Mutating a nanobody against the ChsH2 OB-fold domain

The surface this nanobody covers is a patch of strands and loops, with a basic stretch beside an acidic turn. It belongs to the target, a ChsH2 C-terminal OB-fold domain-containing protein from Actinomycetota.

Target sequence: MPDPRPQVDTSEGPLVVGVKCRSCRHPMATPRPVCAACGGQVEEAGFGPTGTVYASTVVRIAVGDRTPPYALAYVDLDDGPRILAHVAGAEVSAPAVESRVRLLAPRDGDVVVEVVA

Starting nanobody: EVQLVESGGRLVRTGGSLRLSCAASGDTSSISSLGWFRQAPGKEREVVAEISRRSDRTWHADFVKGRFTISRDNAKNTVYLQMNSLKPEDTAVYYCAASIRLGGNDWQLHWGQGTQVTVSS

Backbone model:
Amino acid sequence: MPDPRPQVDTSEGPLVVGVKCRSCRHPMATPRPVCAACGGQVEEAGFGPTGTVYASTVVRIAVGDRTPPYALAYVDLDDGPRILAHVAGAEVSAPAVESRVRLLAPRDGDVVVEVVA
Amino acid sequence: EVQLVESGGRLVRTGGSLRLSCAASGDTSSISSLGWFRQAPGKEREVVAEISRRSDRTWHADFVKGRFTISRDNAKNTVYLQMNSLKPEDTAVYYCAASIRLGGNDWQLHWGQGTQVTVSS
């Protein structure tokens, strides 16, 4: 099964590798053959490494293979898509909305961010 | 609402330089990124360069790398396109565009009216 999660390339610093529409500039966190918004041609794009927390929570009940507690956040990458990420070092409290974060190397295929200054 | 006003387009000779400006006004806080597109006669509009509002990350199309540079002045809410080593192929109407996140994965482009650049032999 193809992995549906965004892929993070660390070769020149952590960036989510997806596509961006050449016409409407819609950013997409995963590769697609055409733009999901307008059907136009797409080009490869990297997004991040920084972004802003849109929403966050601490997961306290086991779901799948992950061991609670752990924090998740929806992150709006700068000029990029909204992604779901684990928040490193935030096992007991989730970061506040509007917190600034940066991408880290992925962990077990999961996108990981950490709060910055 | 966002308004974008381009300026600086004119006739220049091959090898010349030109700087385009795009002044943004209105609700500029909603802008995720600003960019330049161009449309030559008989061709589709194509993206030239883009700059993030929140960071200094830039992107340039391969056909302009080394010749064009996008930049901005946050105090003036203005984005620039410095165009060097101009070629007749660069003749086009140049449009400023703002990418605005509406919610979730909904995005909207807002366009300026365009400015004509003509590069003579």
């Amino acid at each position: 099964m193809p992995d549906p999660r965004p892929q993070v390339d660390t070769s020149e610093g952590p960036l989510v590798v997806g596509v961006k529409c050449r016409s409407c500039r819609h950013p997409m966190a995963t590769p697609r053959p055409v733009c999901a918004a307008c059907g136009g041609q797409v080009e490869e794009a990297g997004f991040g490494p920084t972004g802003t927390v849109y929403a966050s929570t601490v997961v306290r009940i086991a779901v799948g293979d992950r061991t609670p507690p752990y924090a998740l956040a929806y992150v709006d990458l700068d000029d990029g898509p909204r992604i779901l990420a684990h928040v490193a070092g935030a096992e007991v409290s989730a970061p506040a909305v509007e917190s600034r974060v940066r991408l880290l190397a992925p962990r077990d295929g999961d996108v990981v961010v950490e709060v910055v200054a | 609402e966002v308004q974008l006003v381009e300026s600086g387009g004119r006739l220049v000779r091959t090898g010349g330089s030109l700087r385009l400006s795009c002044a943004a006004s209105g609700d500029t806080s909603s802008i995720s990124s600003l960019g330049w597109f161009r449309q030559a006669p008989g061709k589709e509009r194509e993206v030239v360069a883009e700059i993030s509002r929140r960071s200094d990350r830039t992107w340039h199309a391969d056909f302009v790398k080394g010749r064009f540079t996008i930049s901005r002045d946050n105090a003036k809410n203005t984005v620039y396109l410095q165009m060097n080593s101009l070629k007749p192929e660069d003749t086009a109407v140049y449009y400023c565009a703002a990418s605005i996140r509406l919610g979730g994965n909904d995005w909207q482009l807002h366009w300026g009216q365009g400015t004509q650049v003509t590069v003579s032999s």

All structures and outcomes here come from computation, with no affinity measured. Residues are numbered sequentially along each chain, not by an antibody scheme. Each mutant is made from, and compared with, the best binder so far, called the parent.

1. Binder Ser32 in CDR1 grazes target Asp79, and Asn105 in CDR3 grazes target His26 and Arg82. Is the S32R, N105D mutant tighter or looser? Neither: predicted affinity roughly matches the parent, which stays. Arg32 brushes target Asp78, and Asp105 hydrogen-bonds to target His26, for no net gain.

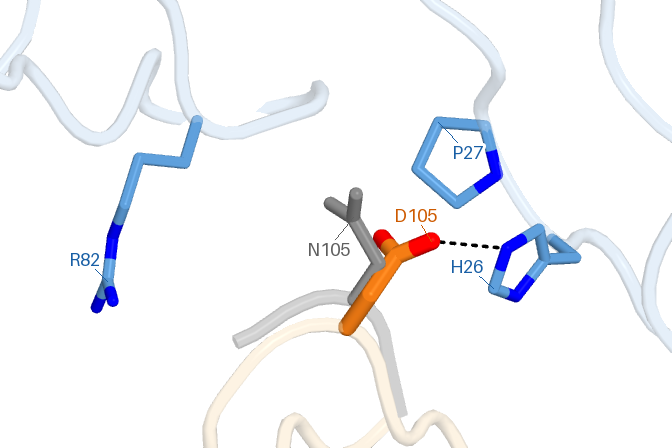
N105D near target His26, Pro27 and Arg82, with the old side chain gray, the new one orange and target residues blue. In every panel, a dashed line is a polar contact in that particular model; the text goes by what most predictions agree on, which may be fewer bonds.

2. Is S32A alone, at the serine that grazes target Asp79, a favourable change? Yes, it is predicted to be, and this mutant becomes the parent. Ala32 lightly touches target Asp78 and Asp79. Such faint contacts do little to explain the gain.

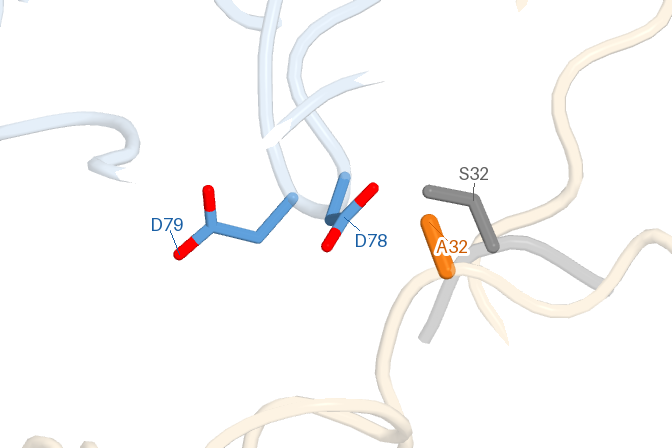
S32A beside target Asp78 and Asp79.

3. In CDR3, Arg101 forms a salt bridge with target Asp76 and hydrogen-bonds to the target backbone at Leu77 and Gly80, while Leu109 rests on target Cys24 and Arg25. How do R101E and L109Q alter recognition? Predicted recognition worsens greatly, and the parent stays. The mutant cannot be placed reliably on the target. Charge repulsion and lost nonpolar packing are both plausible causes.

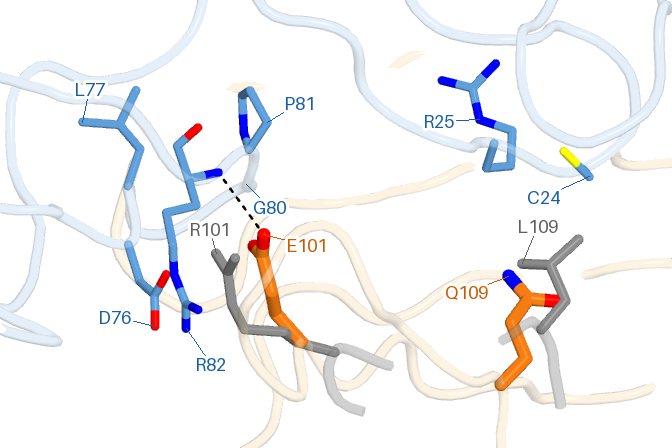
R101E and L109Q with target Cys24, Arg25, Asp76, Leu77 and Gly80.

4. Binder Arg54 pairs with target Asp78 near target Arg100, binder Asn105 skims target His26 and Arg82, and binder Trp107 covers target His26, Pro27 and Gly80. How does the R54T, N105G, W107F mutant compare? It probably matches the parent, which is kept. Thr54 hydrogen-bonds to target Asp78, Gly105 stays peripheral, Phe107 rests on target Pro27, and binder Ala32 settles against target Asp79. Gains and losses may cancel.

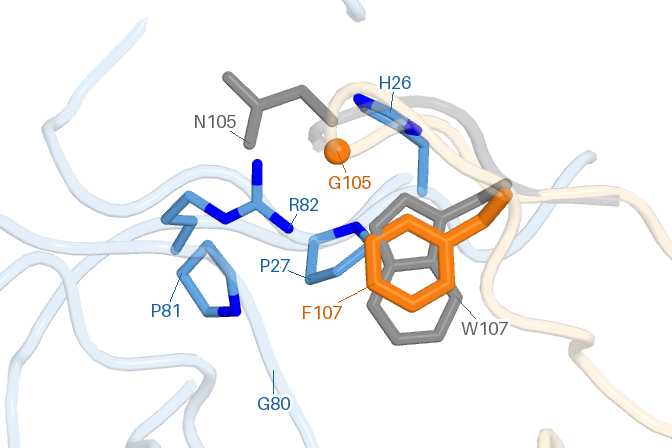
W107F and N105G near target His26, Pro27, Gly80 and Arg82.

5. Ser55 and Asp56 in CDR2 make no lasting contact, and Ser99 in CDR3 just reaches target Arg25. Do S55T, D56G and S99L cost any binding? No, predicted binding improves, and all three carry forward. Leu99 lies against target Arg25, Thr55 brushes target Gly48, Thr50 and Asp79, and Gly56 stays clear. Leucine may suit the arginine's hydrocarbon stem, though no mutation is isolated here.

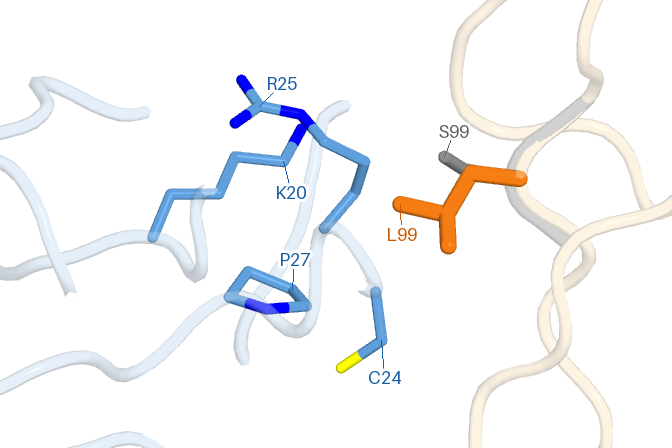
S99L among target Lys20, Cys24, Arg25 and Pro27.

6. Binder Arg54 pairs with target Asp78, binder Gly104 grazes target Arg82, and binder Trp107 covers target His26, Pro27 and Gly80. Is the R54K, G104Y, W107F mutant tighter or looser? Looser, by prediction, so the parent stays. Lys54 lacks the salt bridge, Tyr104 leans on target Arg82, and Phe107 keeps the tryptophan's partners. The lost bridge or lost glycine flexibility may outweigh new hydrogen bonds from binder Ser52 and Thr55 to target Asp79.

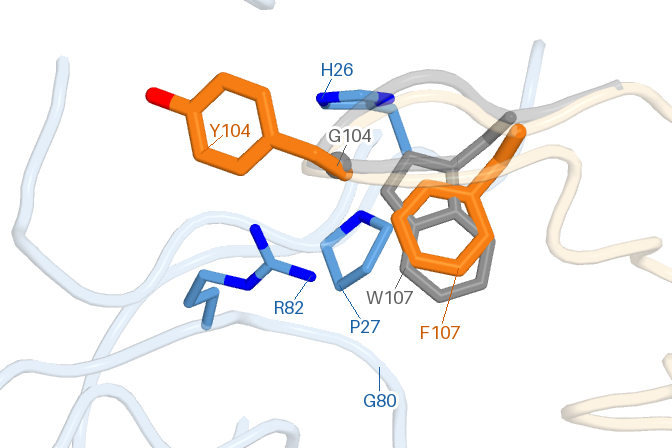
W107F and G104Y with target His26, Pro27, Gly80 and Arg82.

7. Ile100 in CDR3 has no consistent contact with the target. Is I100L favourable? It is predicted to be neutral and is not kept. Leu100 makes no lasting contact either, which probably explains the indifference.

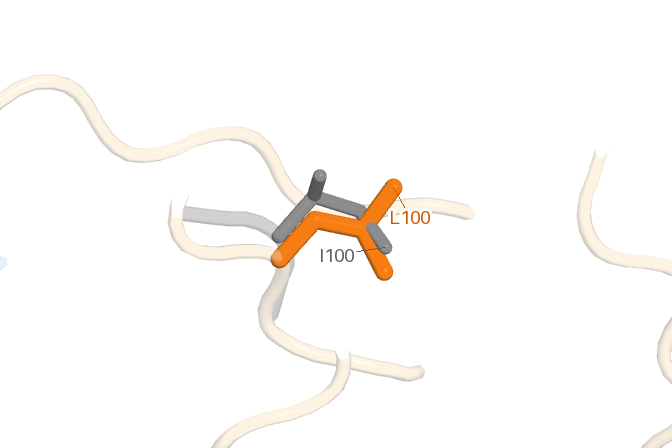
I100L, with no target residue close enough to draw.

8. Binder Ala32 grazes target Asp78, binder Thr55 brushes target Gly48, Thr50 and Asp79, and binder Leu99 lies against target Arg25. How do A32S, T55S and L99S alter recognition? Modelled recognition worsens, and the parent stays. Ser32 gains a hydrogen bond to the target backbone at Asp78, but Ser55 disengages and Ser99 hardly reaches target Arg25. Together, the larger nonpolar surfaces seem worth more than that bond.

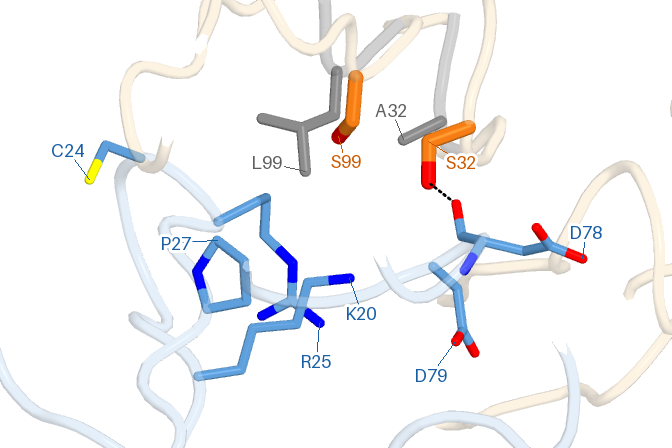
L99S and A32S with target Lys20, Arg25, Asp78 and Asp79.

9. Glu50 in CDR2 forms salt bridges with target Lys20 and Arg25. Binder Arg101 engages target Asp76, Leu77 and Gly80, and binder Gly104 skims target Arg82. How does the E50D, R101S, G104I mutant compare? It is expected to fall far short of the parent and is dropped. Asp50 keeps both bridges and Ile104 meets target Arg82, but Ser101 loses contact. The missing arginine is the likeliest cause, though not the only candidate.

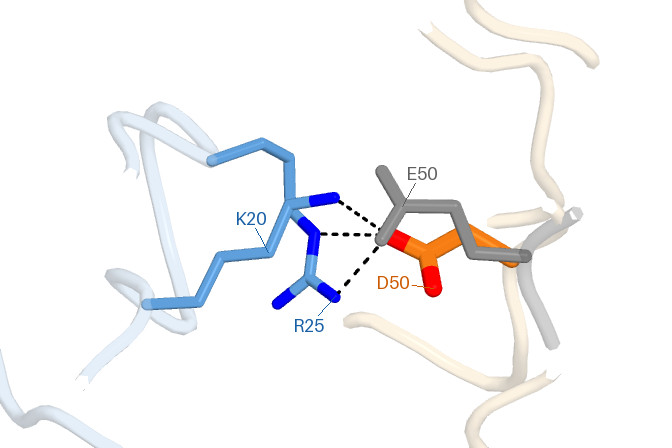
E50D facing target Lys20 and Arg25.

10. Arg57 in CDR2 rests on target Leu15, hydrogen-bonds to the target backbone at Gly48 and pairs with target Asp79. Does R57Y cost any binding? Yes, predicted binding falls, so arginine stays. Tyr57 holds none of these contacts, probably because a neutral ring cannot replace a flexible, charged hydrogen-bond donor.

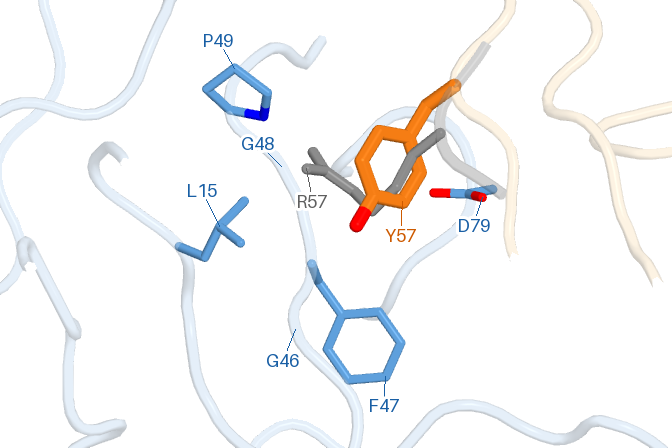
R57Y near target Leu15, Gly48 and Asp79.

11. Gly104 in CDR3 only skims target Arg82. Is the G104R mutant tighter or looser? It is computed to be looser and is set aside. Arg104 finds no stable partner, although binder Ser52 gains a hydrogen bond to target Asp79. Charge repulsion may contribute, but the tyrosine and isoleucine mutants also lose, suggesting that this loop prefers glycine.

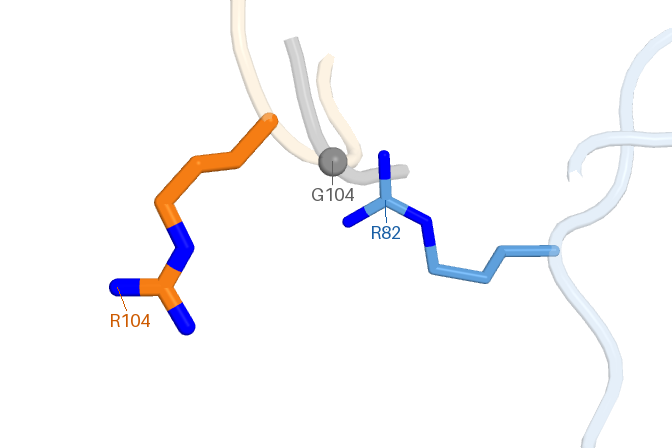
G104R beside target Arg82.

12. Ser52 in CDR2 sits against target Asp79, and binder Trp107 covers target His26, Pro27 and Gly80. Are S52G and W107F favourable? Yes, by prediction, and both enter the parent. Phe107 rests on target Pro27. Gly52 only grazes target Asp79, which now hydrogen-bonds to the binder backbone at Arg53 and Arg54 and loses its salt bridge with binder Arg57. Removing the serine may let CDR2 cradle the aspartate, but neither mutation is tested alone.

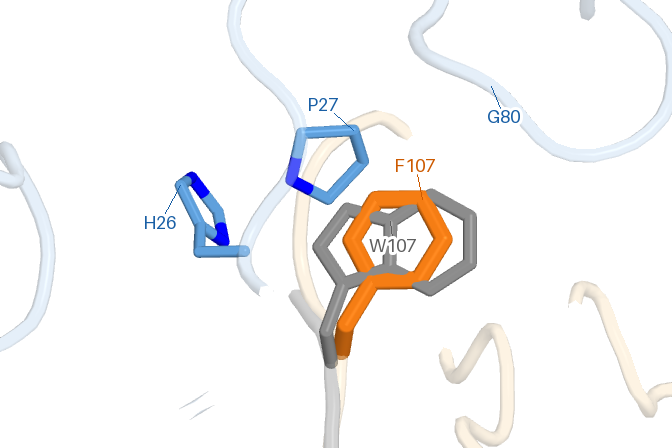
W107F with target His26, Pro27 and Gly80.

13. Binder Glu50 bridges target Lys20 and Arg25 and also presses against the latter. How does E50D alone alter recognition? Predicted recognition is about unchanged, and the parent stays. Asp50 keeps both bridges, and binder Trp59 now meets target Arg25. Charge seems to matter more than length, which points to the other mutations as the trouble in mutant 9.

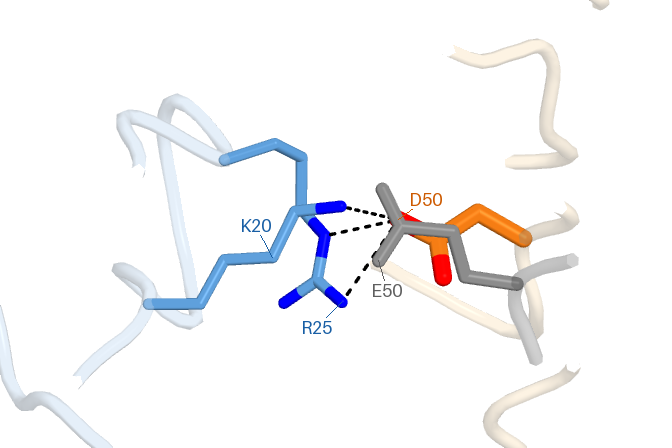
E50D beside target Lys20 and Arg25.

14. Binder Thr55 now nestles against target Asp78 and Asp79, hydrogen-bonding to the latter through backbone and side chain. Binder Leu99 meets target Arg25, and binder Arg101 holds target Asp76, Leu77 and Gly80. How does the T55K, L99Q, R101L mutant compare? It probably underperforms the parent by a wide margin and is discarded. No dependable binding arrangement emerges, perhaps because three contact sites change chemistry at once.

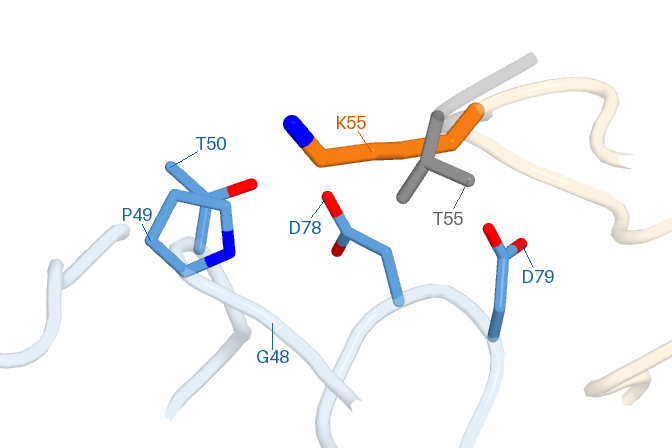
T55K near target Gly48, Thr50, Asp78 and Asp79.

15. Binder Ala32 now sits against target Asp79. Does A32F cost any binding? Yes, modelled binding weakens, so alanine stays. Phe32 reaches target Pro27, Asp79 and Gly80, but binder Arg101 loses its packing against target Asp76 and its bond to target Leu77, and lies near the like-charged target Arg82. The rigid ring may crowd this site in a way that the flexible arginine of mutant 1 does not.

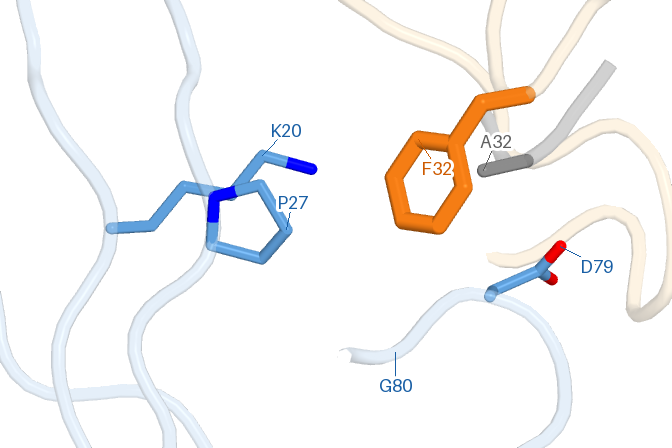
A32F among target Lys20, Pro27, Asp79 and Gly80.

16. Trp59 in CDR2 lies against target Glu43 and hydrogen-bonds to it. Is the W59H mutant tighter or looser? Neither: predicted affinity is about level, and the parent stays. His59 keeps the hydrogen bond without the packing, and binder Val47 loses touch with target Arg22. A ring NH donor may be enough here.

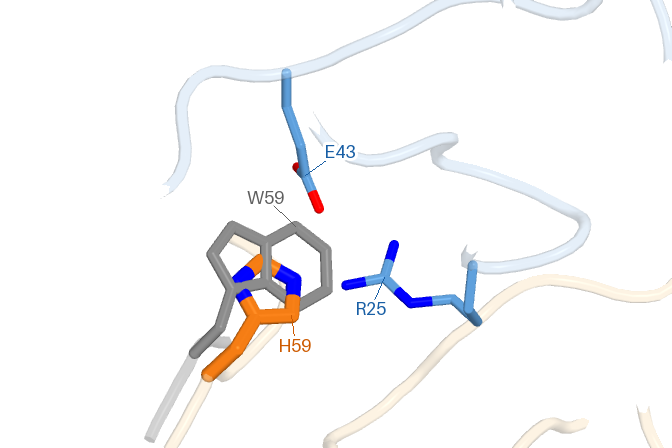
W59H with target Arg25 and Glu43.

17. Binder Thr55 hydrogen-bonds to target Asp79, and binder Arg101 holds target Asp76, Leu77 and Gly80. Are T55P and R101S favourable? No, they are predicted to be strongly unfavourable, and the parent stays. Both new residues lose contact. Target Asp79 regains its bridge to binder Arg57 but loses its bond to the binder backbone at Arg54. Proline has no backbone NH and serine has little reach, so both may contribute.

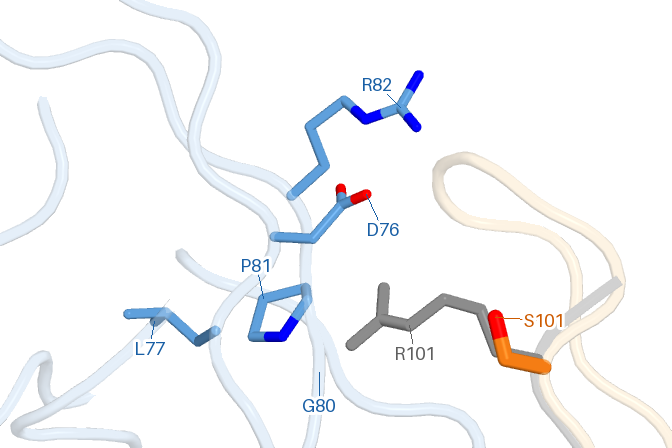
R101S near target Asp76, Leu77 and Gly80.

The best design is mutant 12, which carries S32A, S52G, S55T, D56G, S99L and W107F. It is predicted to bind far better than the starting nanobody, with a confidently modelled interface.

Final sequence: EVQLVESGGRLVRTGGSLRLSCAASGDTSSIASLGWFRQAPGKEREVVAEIGRRTGRTWHADFVKGRFTISRDNAKNTVYLQMNSLKPEDTAVYYCAALIRLGGNDFQLHWGQGTQVTVSS

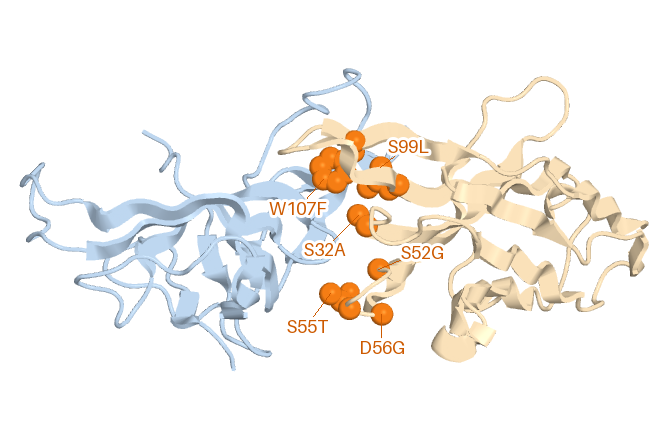
The final complex, with the target pale blue, the binder pale orange and side chains that differ from the start as orange spheres.

At the target's acidic turn, the predictions favour binder Arg101 reaching target Asp76 and the nearby backbone. Every mutant lacking it fares far worse, although each carries other mutations too. They also favour a CDR2 that offers backbone hydrogen bonds to target Asp79, as seen with binder Gly52 and Thr55, supported by a small Ala32 and by Arg57.

At the basic stretch, they favour an acid of either length at binder position 50, facing target Lys20 and Arg25. Nonpolar binder residues Phe37, Val47, Leu99 and Leu109 surround that arginine. An aromatic ring at binder position 107 covers target Pro27, and a hydrogen-bond donor at binder position 59 serves target Glu43.

In the binder, the predictions argue against replacing Arg101, Arg57 or Gly104, and against a bulky ring at position 32, whose added contacts come at the expense of existing ones.